# Side-chain substitutions in a minibinder against a Bacillota SCP2 domain

The site on this target, an SCP2 sterol-binding domain-containing protein from Bacillota, posed a problem of mixed chemistry. Its mostly helical surface placed hydrophobic side chains beside small polar and charged ones. Covering nonpolar surface is generally favorable, but stripping water from a charge is costly unless the binder supplies a partner.

Target sequence: MSEVKHTIDTMNATIKENPALVKGIEAVYQFHVKDDHPDTFQFVLRGEDSYIAEGAKEKADCILHIKADHFIKLAKGTLKGTTAFLSGKLKIEGEIGMAIKLESILSRINHKLQT

Starting binder, 94 residues: SPRERLVSLALTVLAALVVVAKEQGLSERFIESILSVAREIIDEGRVTRRHLRKIKRFVKRVGAENVKRAIRKYFGEELNEEDYRQIDEIMTVV

Predicted starting complex, target first:
């Protein structure tokens, strides 16, 4: 199991146990994680029905391209999404403003995991 | 630290500038100039007077009210009153 897959599984479990962490956004974020397999995941944010899954089964509102090591740092909060975007480590297709909102969600998840 | 906070807020303004510039259909060359300043700040770990002059010119080009609206819309949950005061100082054309 890749570190990316493990990280995603942990976040998915956290979201399912704590749906309030993803409150305020309804969107499908599709990640293409370079140098990983499987390389495609979706964060489907729909309140209490939110989940993270492999593949691209839902219509994406934002498509995000990132290397595996940068994805891990982004998910753990050691790389801020704004910095990743501005430095070119994170490439965004679609509405950039909605991708910026993902940073607050990742921050909430990371805060919960530190308990 | 005050330096790290200024860097964070400057990068917030620069990200908002990119959002507004794309919404307005401004050129890829202009958007790249915004990103170039952001990369300099990230690489140097500080915000210089030269960086602030460039940011203020970008803000003038796209409209300060448009930038403030984007900041409130996309970053407002993460910002307190002191942050907004510092953002205003970063953005101010005097």
């Amino acid at each position: 199991m890749s570190e990316v897959k493990h990280t995603i599984d942990t976040m998915n479990a956290t979201i399912k146990e704590n749906p309030a962490l993803v409150k305020g956004i309804e969107a499908v974020y599709q990640f293409h994680v370079k140098d990983d397999h499987p390389d495609t995941f979706q964060f489907v944010l729909r309140g209490e029905d939110s989940y993270i899954a492999e593949g691209a089964k839902e219509k994406a509102d934002c498509i995000l391209h990132i290397k595996a090591d940068h994805f891990i740092k982004l998910a753990k909060g050691t790389l801020k999404g704004t910095t990743a975007f501005l430095s070119g480590k994170l490439k965004i297709e679609g509405e950039i403003g909605m991708a910026i909102k993902l940073e607050s969600i990742l921050s909430r998840i990371n805060h919960k995991l530190q308990t | 630290s005050p330096r790290e906070r200024l860097v964070s807020l400057a990068l917030t303004v620069l990200a908002a500038l990119v959002v507004v510039a794309k919404e307005q259909g401004l050129s890829e060359r202009f958007i790249e100039s915004i990103l170039s300043v952001a990369r300099e700040i990230i690489d140097e770990g500080r915000v210089t007077r030269r960086h602030l002059r460039k940011i203020k010119r970008f803000v003038k080009r796209v409209g300060a009210e448009n930038v403030k609206r984007a900041i409130r819309k996309y970053f407002g949950e993460e910002l307190n009153e002191e942050d907004y005061r510092q953002i205003d100082e970063i953005m101010t054309v005097v």

The minibinder met the site with helices 1, 2 and 4. Each mutant carried one substitution in the parent, meaning the best design up to that point. All structures and binding effects were computed rather than measured, and may be mistaken.

## Tyr74 to Phe

Changing binder Tyr74 to Phe left predicted binding about the same, so the parent stayed. Both rings reached from helix 4 to target Gly97, Ile100 and Lys101, suggesting that the hydroxyl contributed little.

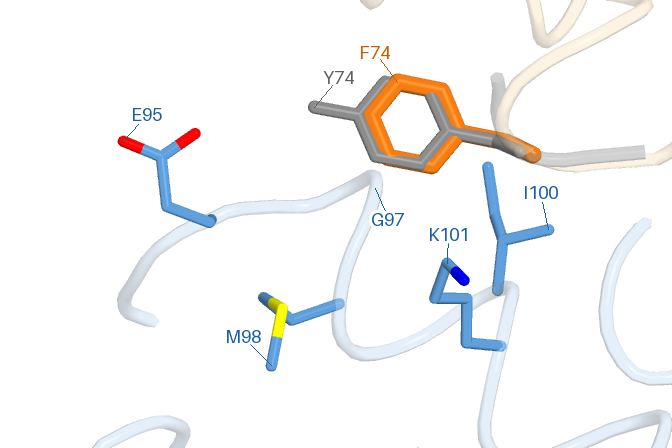
Tyr74 to Phe, with the old side chain gray, the new one orange, and target Glu95, Gly97, Met98, Ile100 and Lys101 blue. Dashes in these pictures mark polar contacts in a single prediction; some don't hold up in repeat predictions, and the text doesn't count them.

## Arg39 to Ile

The Arg39 to Ile mutant was predicted to bind far worse. Either side chain on helix 2 only grazed target Leu86 and Ser87, but binder Ile42 lost its packing against both. The damage may therefore have been indirect.

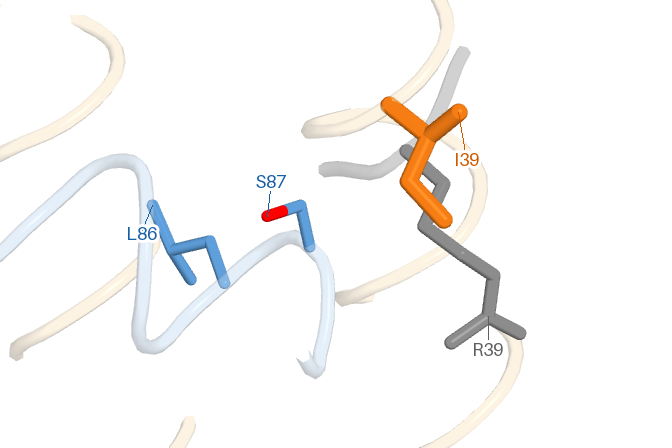
Arg39 to Ile beside target Leu86 and Ser87.

## Tyr74 to Glu

Taking Tyr74 to Glu made the design far less likely to bind, by the model. The mutant could not be placed reliably on the target, so its contacts were unknown. A carboxylate was probably a poor replacement for a ring lying against target Gly97 and Ile100.

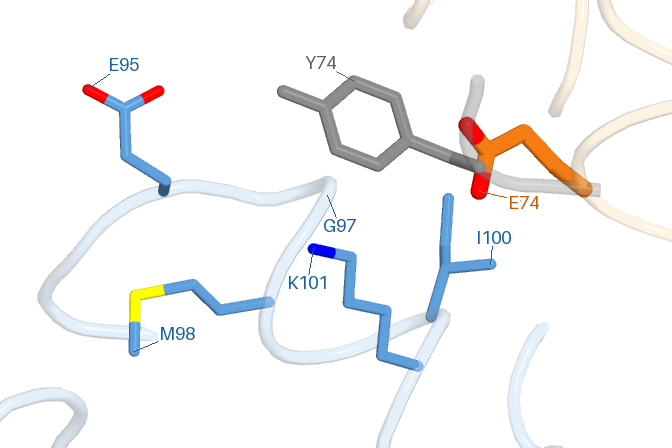
Tyr74 to Glu with target Glu95, Gly97, Met98, Ile100 and Lys101.

## Leu35 to Val

With Leu35 shortened to Val, the design was predicted to bind worse. Leucine on helix 2 had rested against target Leu86, whereas valine hardly reached it, which likely cost hydrophobic burial.

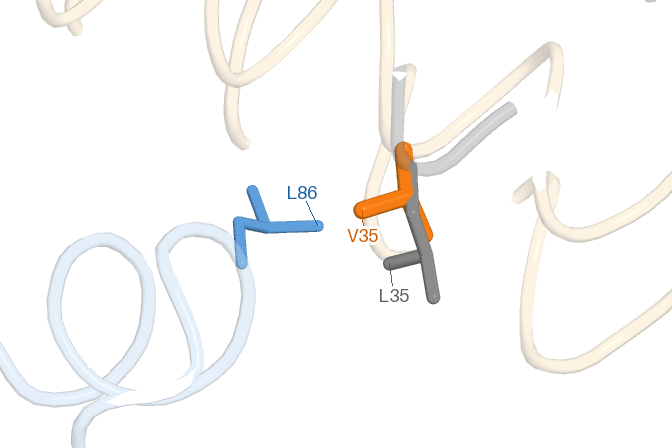
Leu35 to Val next to target Leu86.

## Leu14 to Gln

The Leu14 to Gln mutant was about as likely to bind as the parent, by the model, and was not kept. Glutamine on helix 1 packed against target Leu86, which leucine had only brushed. Closer contact did not by itself improve the prediction.

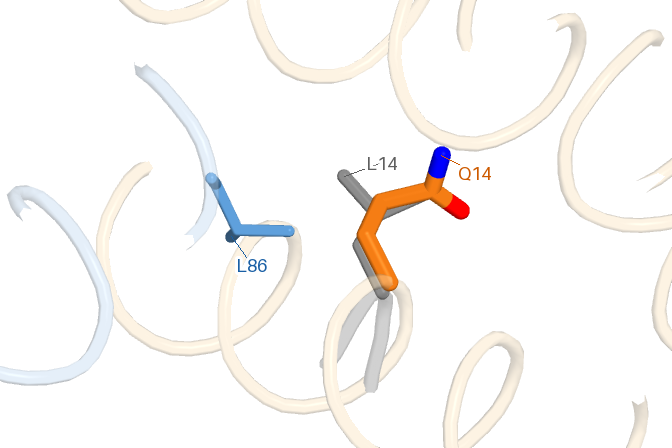
Leu14 to Gln near target Leu86.

## Phe75 to Leu

Phe75 to Leu gave a mutant predicted to bind better, and it became the parent. Both side chains on helix 4 contacted target Ile100, but their neighbors changed. Binder Tyr74 gained target Met98 and lost Lys101, while binder Glu77 gained packing and a hydrogen bond with target Ser104. Binder Ile42 lost contact with target Leu86. The smaller leucine may have let helix 4 settle more favorably.

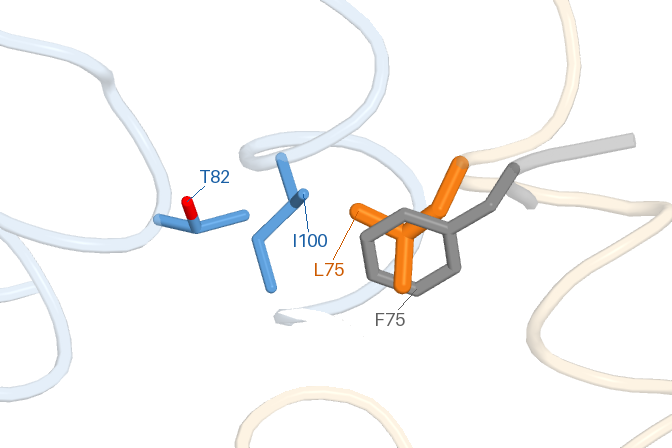
Phe75 to Leu with target Thr82 and Ile100.

## Tyr74 to Thr

With Tyr74 changed to Thr, the design was predicted to bind far worse. Threonine touched target Gly97 and Ile100, where tyrosine had covered Gly97 and Met98. Binder Leu75 lost target Ile100, binder Ile42 lost target Ser87, and binder Glu77 lost its hydrogen bond to target Ser104, although binder Glu78 gained contact with that serine. Together with the Phe and Glu mutants, this pointed to a need for an aromatic ring.

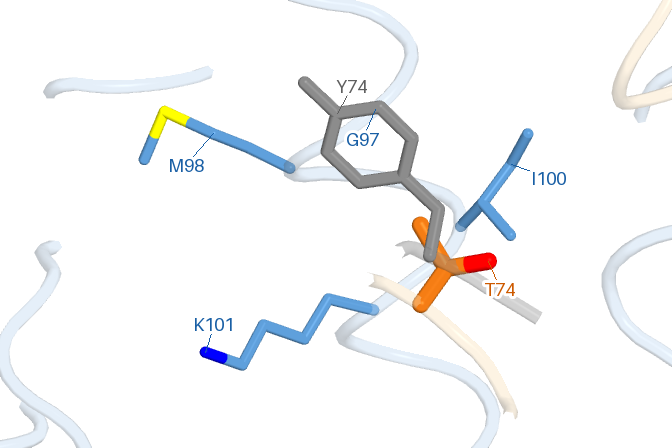
Tyr74 to Thr among target Gly97, Met98, Ile100 and Lys101.

## Val19 to Ile

Val19 to Ile made binding more likely, by the model, and was carried forward. Valine on helix 1 had contacted target Ile96, and isoleucine extended that contact to Gly97. Glycine leaves its backbone accessible, and the extra carbon plausibly filled space there.

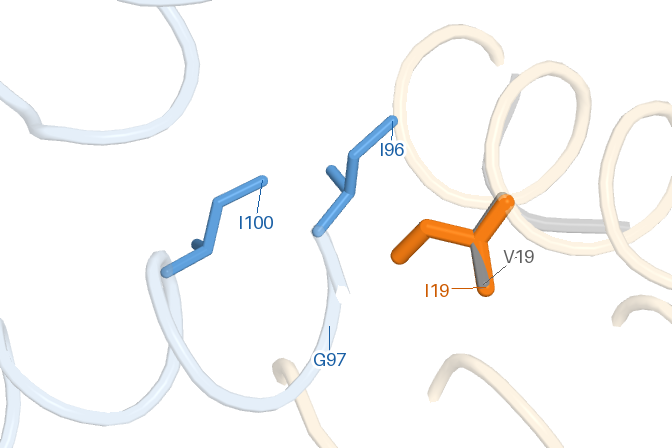
Val19 to Ile with target Ile96, Gly97 and Ile100.

## Glu77 to Tyr

The Glu77 to Tyr mutant was predicted to bind worse. Glutamate on helix 4 had formed a salt bridge with target Arg108, plus packing and a hydrogen bond with Ser104. Tyrosine lay against Arg108 and hydrogen-bonded to it, but this apparently did not repay the loss of the charge pair and the serine contacts.

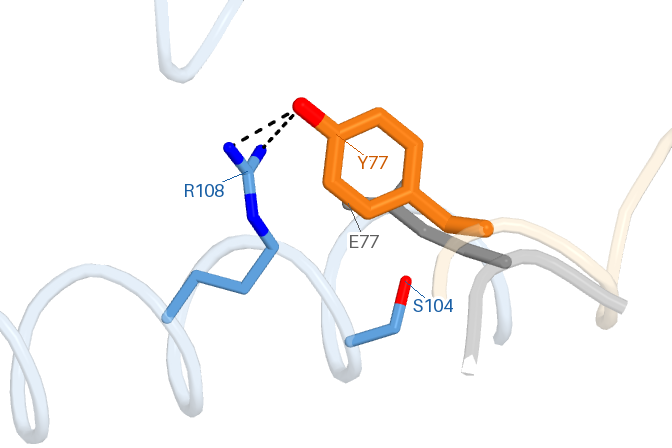
Glu77 to Tyr beside target Ser104 and Arg108.

## Ala15 to His

Changing Ala15 to His left the design far less likely to bind, by the model. Alanine on helix 1 had nestled against target Thr82 and Leu86. Histidine retained only Leu86, and the binder sat differently on the target, suggesting that the original arrangement had no room for the ring.

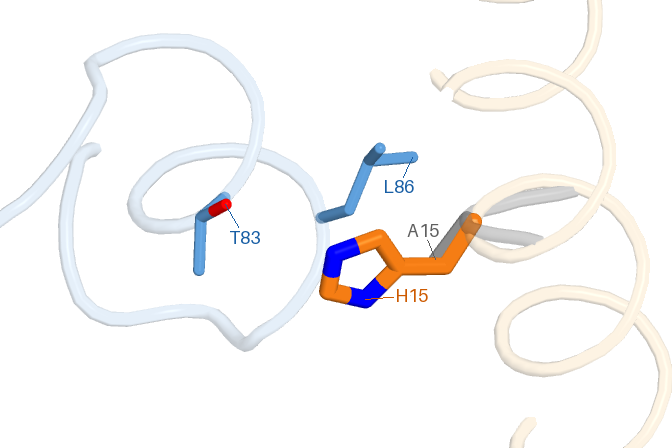
Ala15 to His near target Thr83 and Leu86, with the old binder overlaid on the new pose.

## Lys22 to Val

Lys22 to Val produced a mutant predicted to bind worse. Lysine on helix 1 had leaned on target Ile96, probably through its long hydrocarbon stem. Valine, although more hydrophobic, scarcely reached that residue.

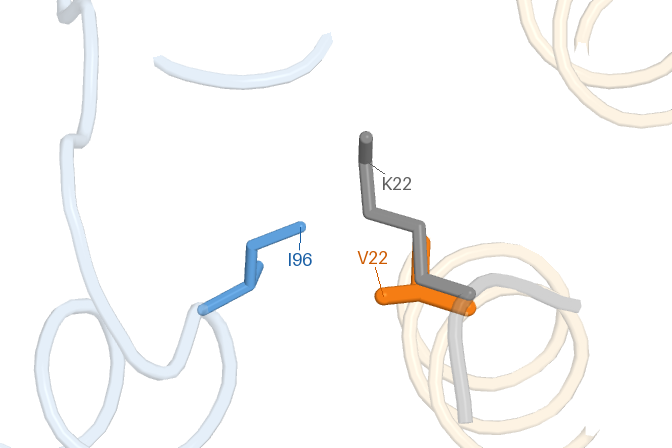
Lys22 to Val next to target Ile96.

## Glu44 to Arg

Switching Glu44 to Arg made little difference to predicted binding, and the parent was retained. Neither residue at this helix 2 position made lasting contact with the target, which probably explained why a charge reversal was tolerated.

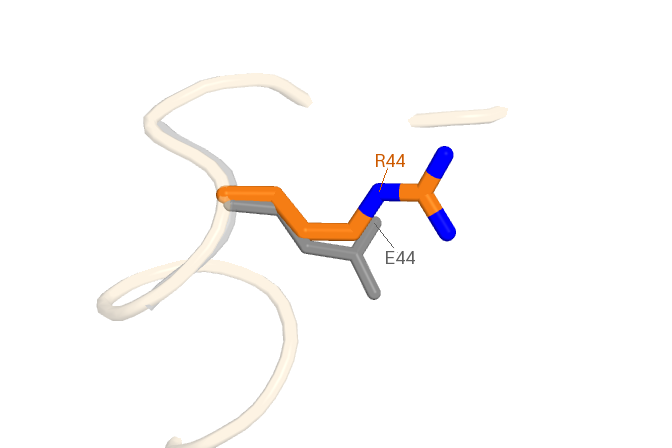
Glu44 to Arg, with no target residue near enough to draw.

## Pro2 to Ala

The Pro2 to Ala mutant was predicted to bind about as well as the parent and was not adopted. At the start of helix 1, neither side chain consistently touched the target.

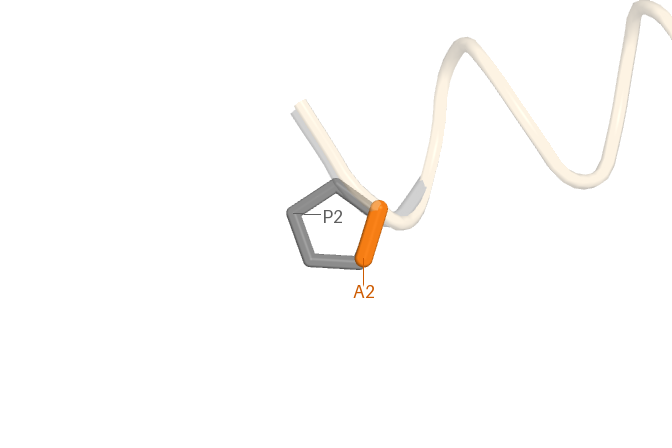
Pro2 to Ala, with no target residue within drawing range.

## Leu11 to Val

By the model, Leu11 to Val made binding less likely. Valine on helix 1 kept leucine's contact with target Leu86 and added Thr82, so the contacts did not explain the decline. Valine's lower helix propensity was one possible cause.

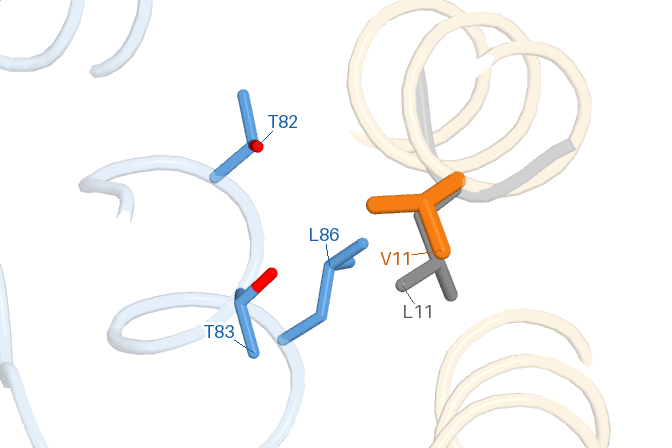
Leu11 to Val with target Thr82, Thr83 and Leu86.

## Glu78 to Leu

With Glu78 changed to Leu, the design was predicted to bind better and became the parent. This helix 4 position exchanged a hydrogen bond to target Ser107 for packing against target Glu103, and binder Glu77 lost its hydrogen bond to target Ser104. The new packing, and removal of a negative charge near Glu103, may have outweighed those bonds.

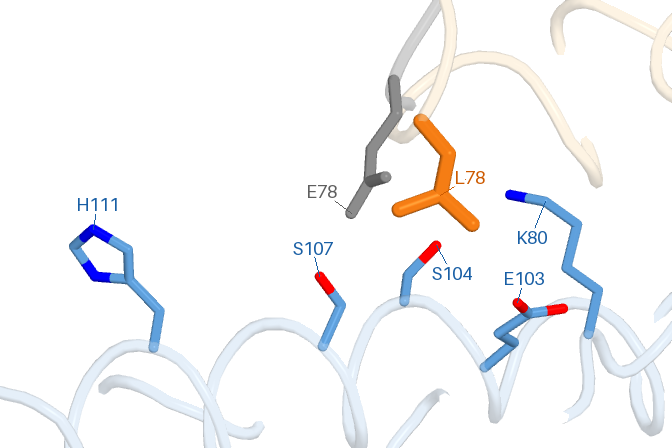
Glu78 to Leu among target Lys80, Glu103, Ser104, Ser107 and His111.

## Val18 to Met

The Val18 to Met mutant was less likely to bind, by the model. Both side chains on helix 1 met target Phe85, but binder Ala15 lost contact with target Leu86. The longer methionine may have propped that stretch of helix away from the surface.

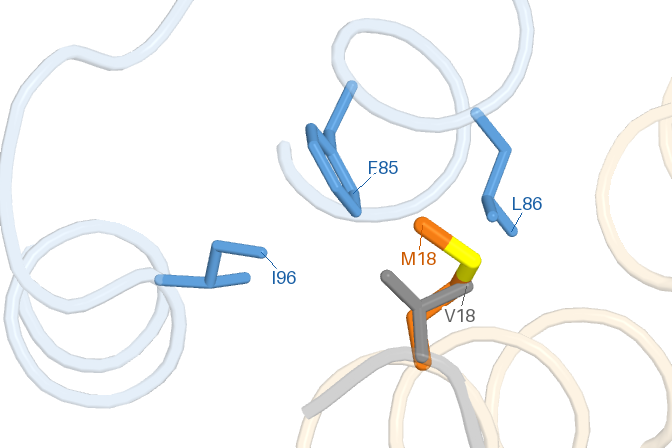
Val18 to Met with target Phe85, Leu86 and Ile96.

## Leu11 to Arg

Leu11 to Arg gave a design predicted to bind far worse. Leucine had packed against target Leu86, while the mutant yielded no dependable model of the complex. A long, charged side chain probably suited this nonpolar contact poorly.

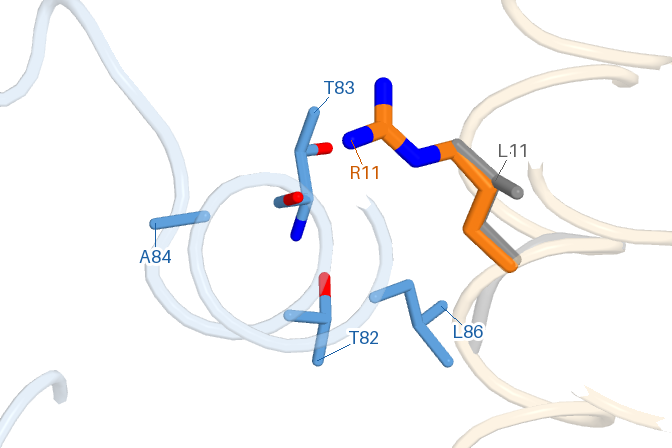
Leu11 to Arg near target Thr82, Thr83, Ala84 and Leu86, with the mutant overlaid on the earlier design's pose.

## Lys73 to Glu

Changing Lys73 to Glu made binding less likely, by the model. Both residues on helix 4 only skimmed target Lys101, so the contacts offered no explanation. Simple charge pairing would have suggested the opposite result.

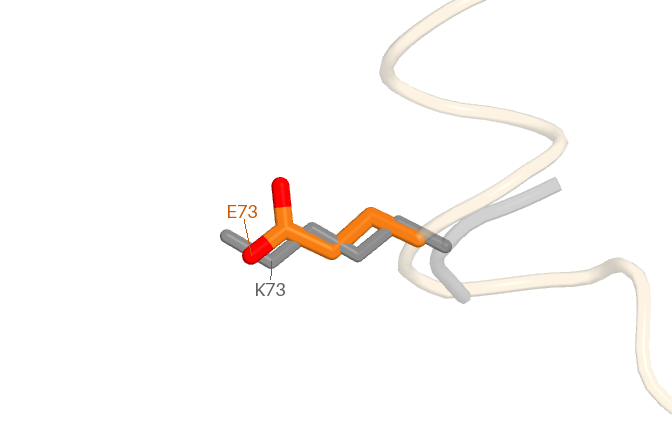
Lys73 to Glu, with no target residue close enough to show.

## Ile42 to Lys

The Ile42 to Lys mutant was predicted to bind far worse. In this parent, isoleucine on helix 2 covered target Thr83, Leu86 and Ser87. Lysine kept only Thr83 and brought its charge close to target Lys89. Packing against target Ser104 also passed from binder Glu77 to Leu78. Lost burial and charge repulsion were the likely causes.

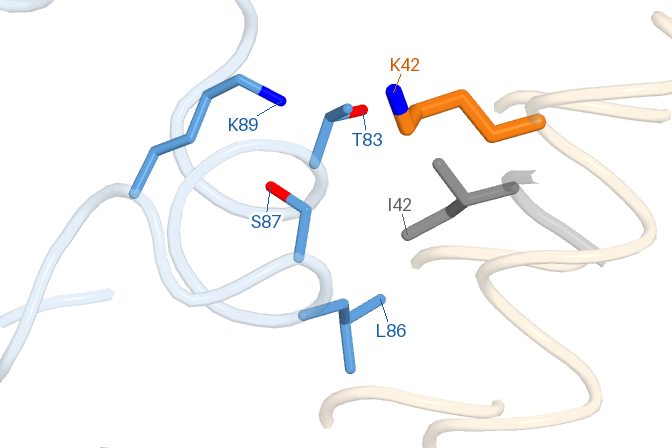
Ile42 to Lys with target Thr83, Leu86, Ser87 and Lys89.

## Phe75 to Leu, Val19 to Ile and Glu78 to Leu together

The best design overall carried these three substitutions. It was predicted to bind far better than the starting binder, with a confidently modelled interface.

Final sequence: SPRERLVSLALTVLAALVIVAKEQGLSERFIESILSVAREIIDEGRVTRRHLRKIKRFVKRVGAENVKRAIRKYLGELLNEEDYRQIDEIMTVV

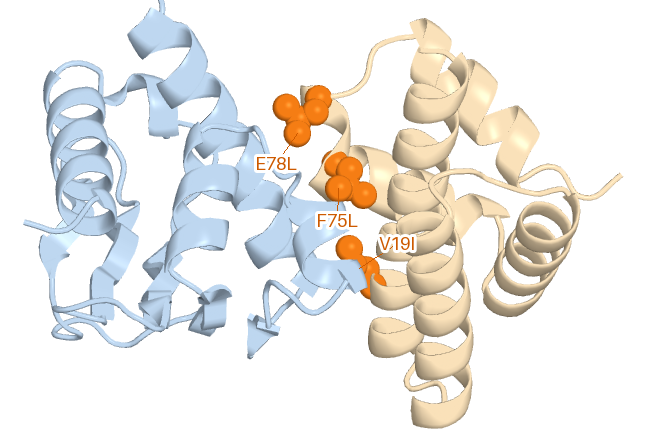
The whole final complex, with the target pale blue, the binder pale orange, and side chains that differ from the start as orange spheres.

## What this target wanted from a binder

The predictions favored a close nonpolar fit around target Phe85 and Leu86. On the binder, that meant leucines at 11 and 35, a small residue at 15, a compact valine at 18 and isoleucine at 42. Binder Ala38 also contacted target Leu86 but was never varied.

Along target Ile96 to Ile100, they favored isoleucine at binder position 19, a side chain with lysine's reach at 22, an aromatic ring at 74, and leucine over phenylalanine at 75. At the polar edge, they preferred binder Glu77 paired with target Arg108, and binder Leu78 against target Glu103.

The predictions argued against charged replacements at binder positions 11, 42 and 74, extra bulk at 15 and 18, and shortening to valine at 11, 22 and 35. They also favored keeping binder Arg39 and Lys73, where only slight contact with the target did not make a substitution safe.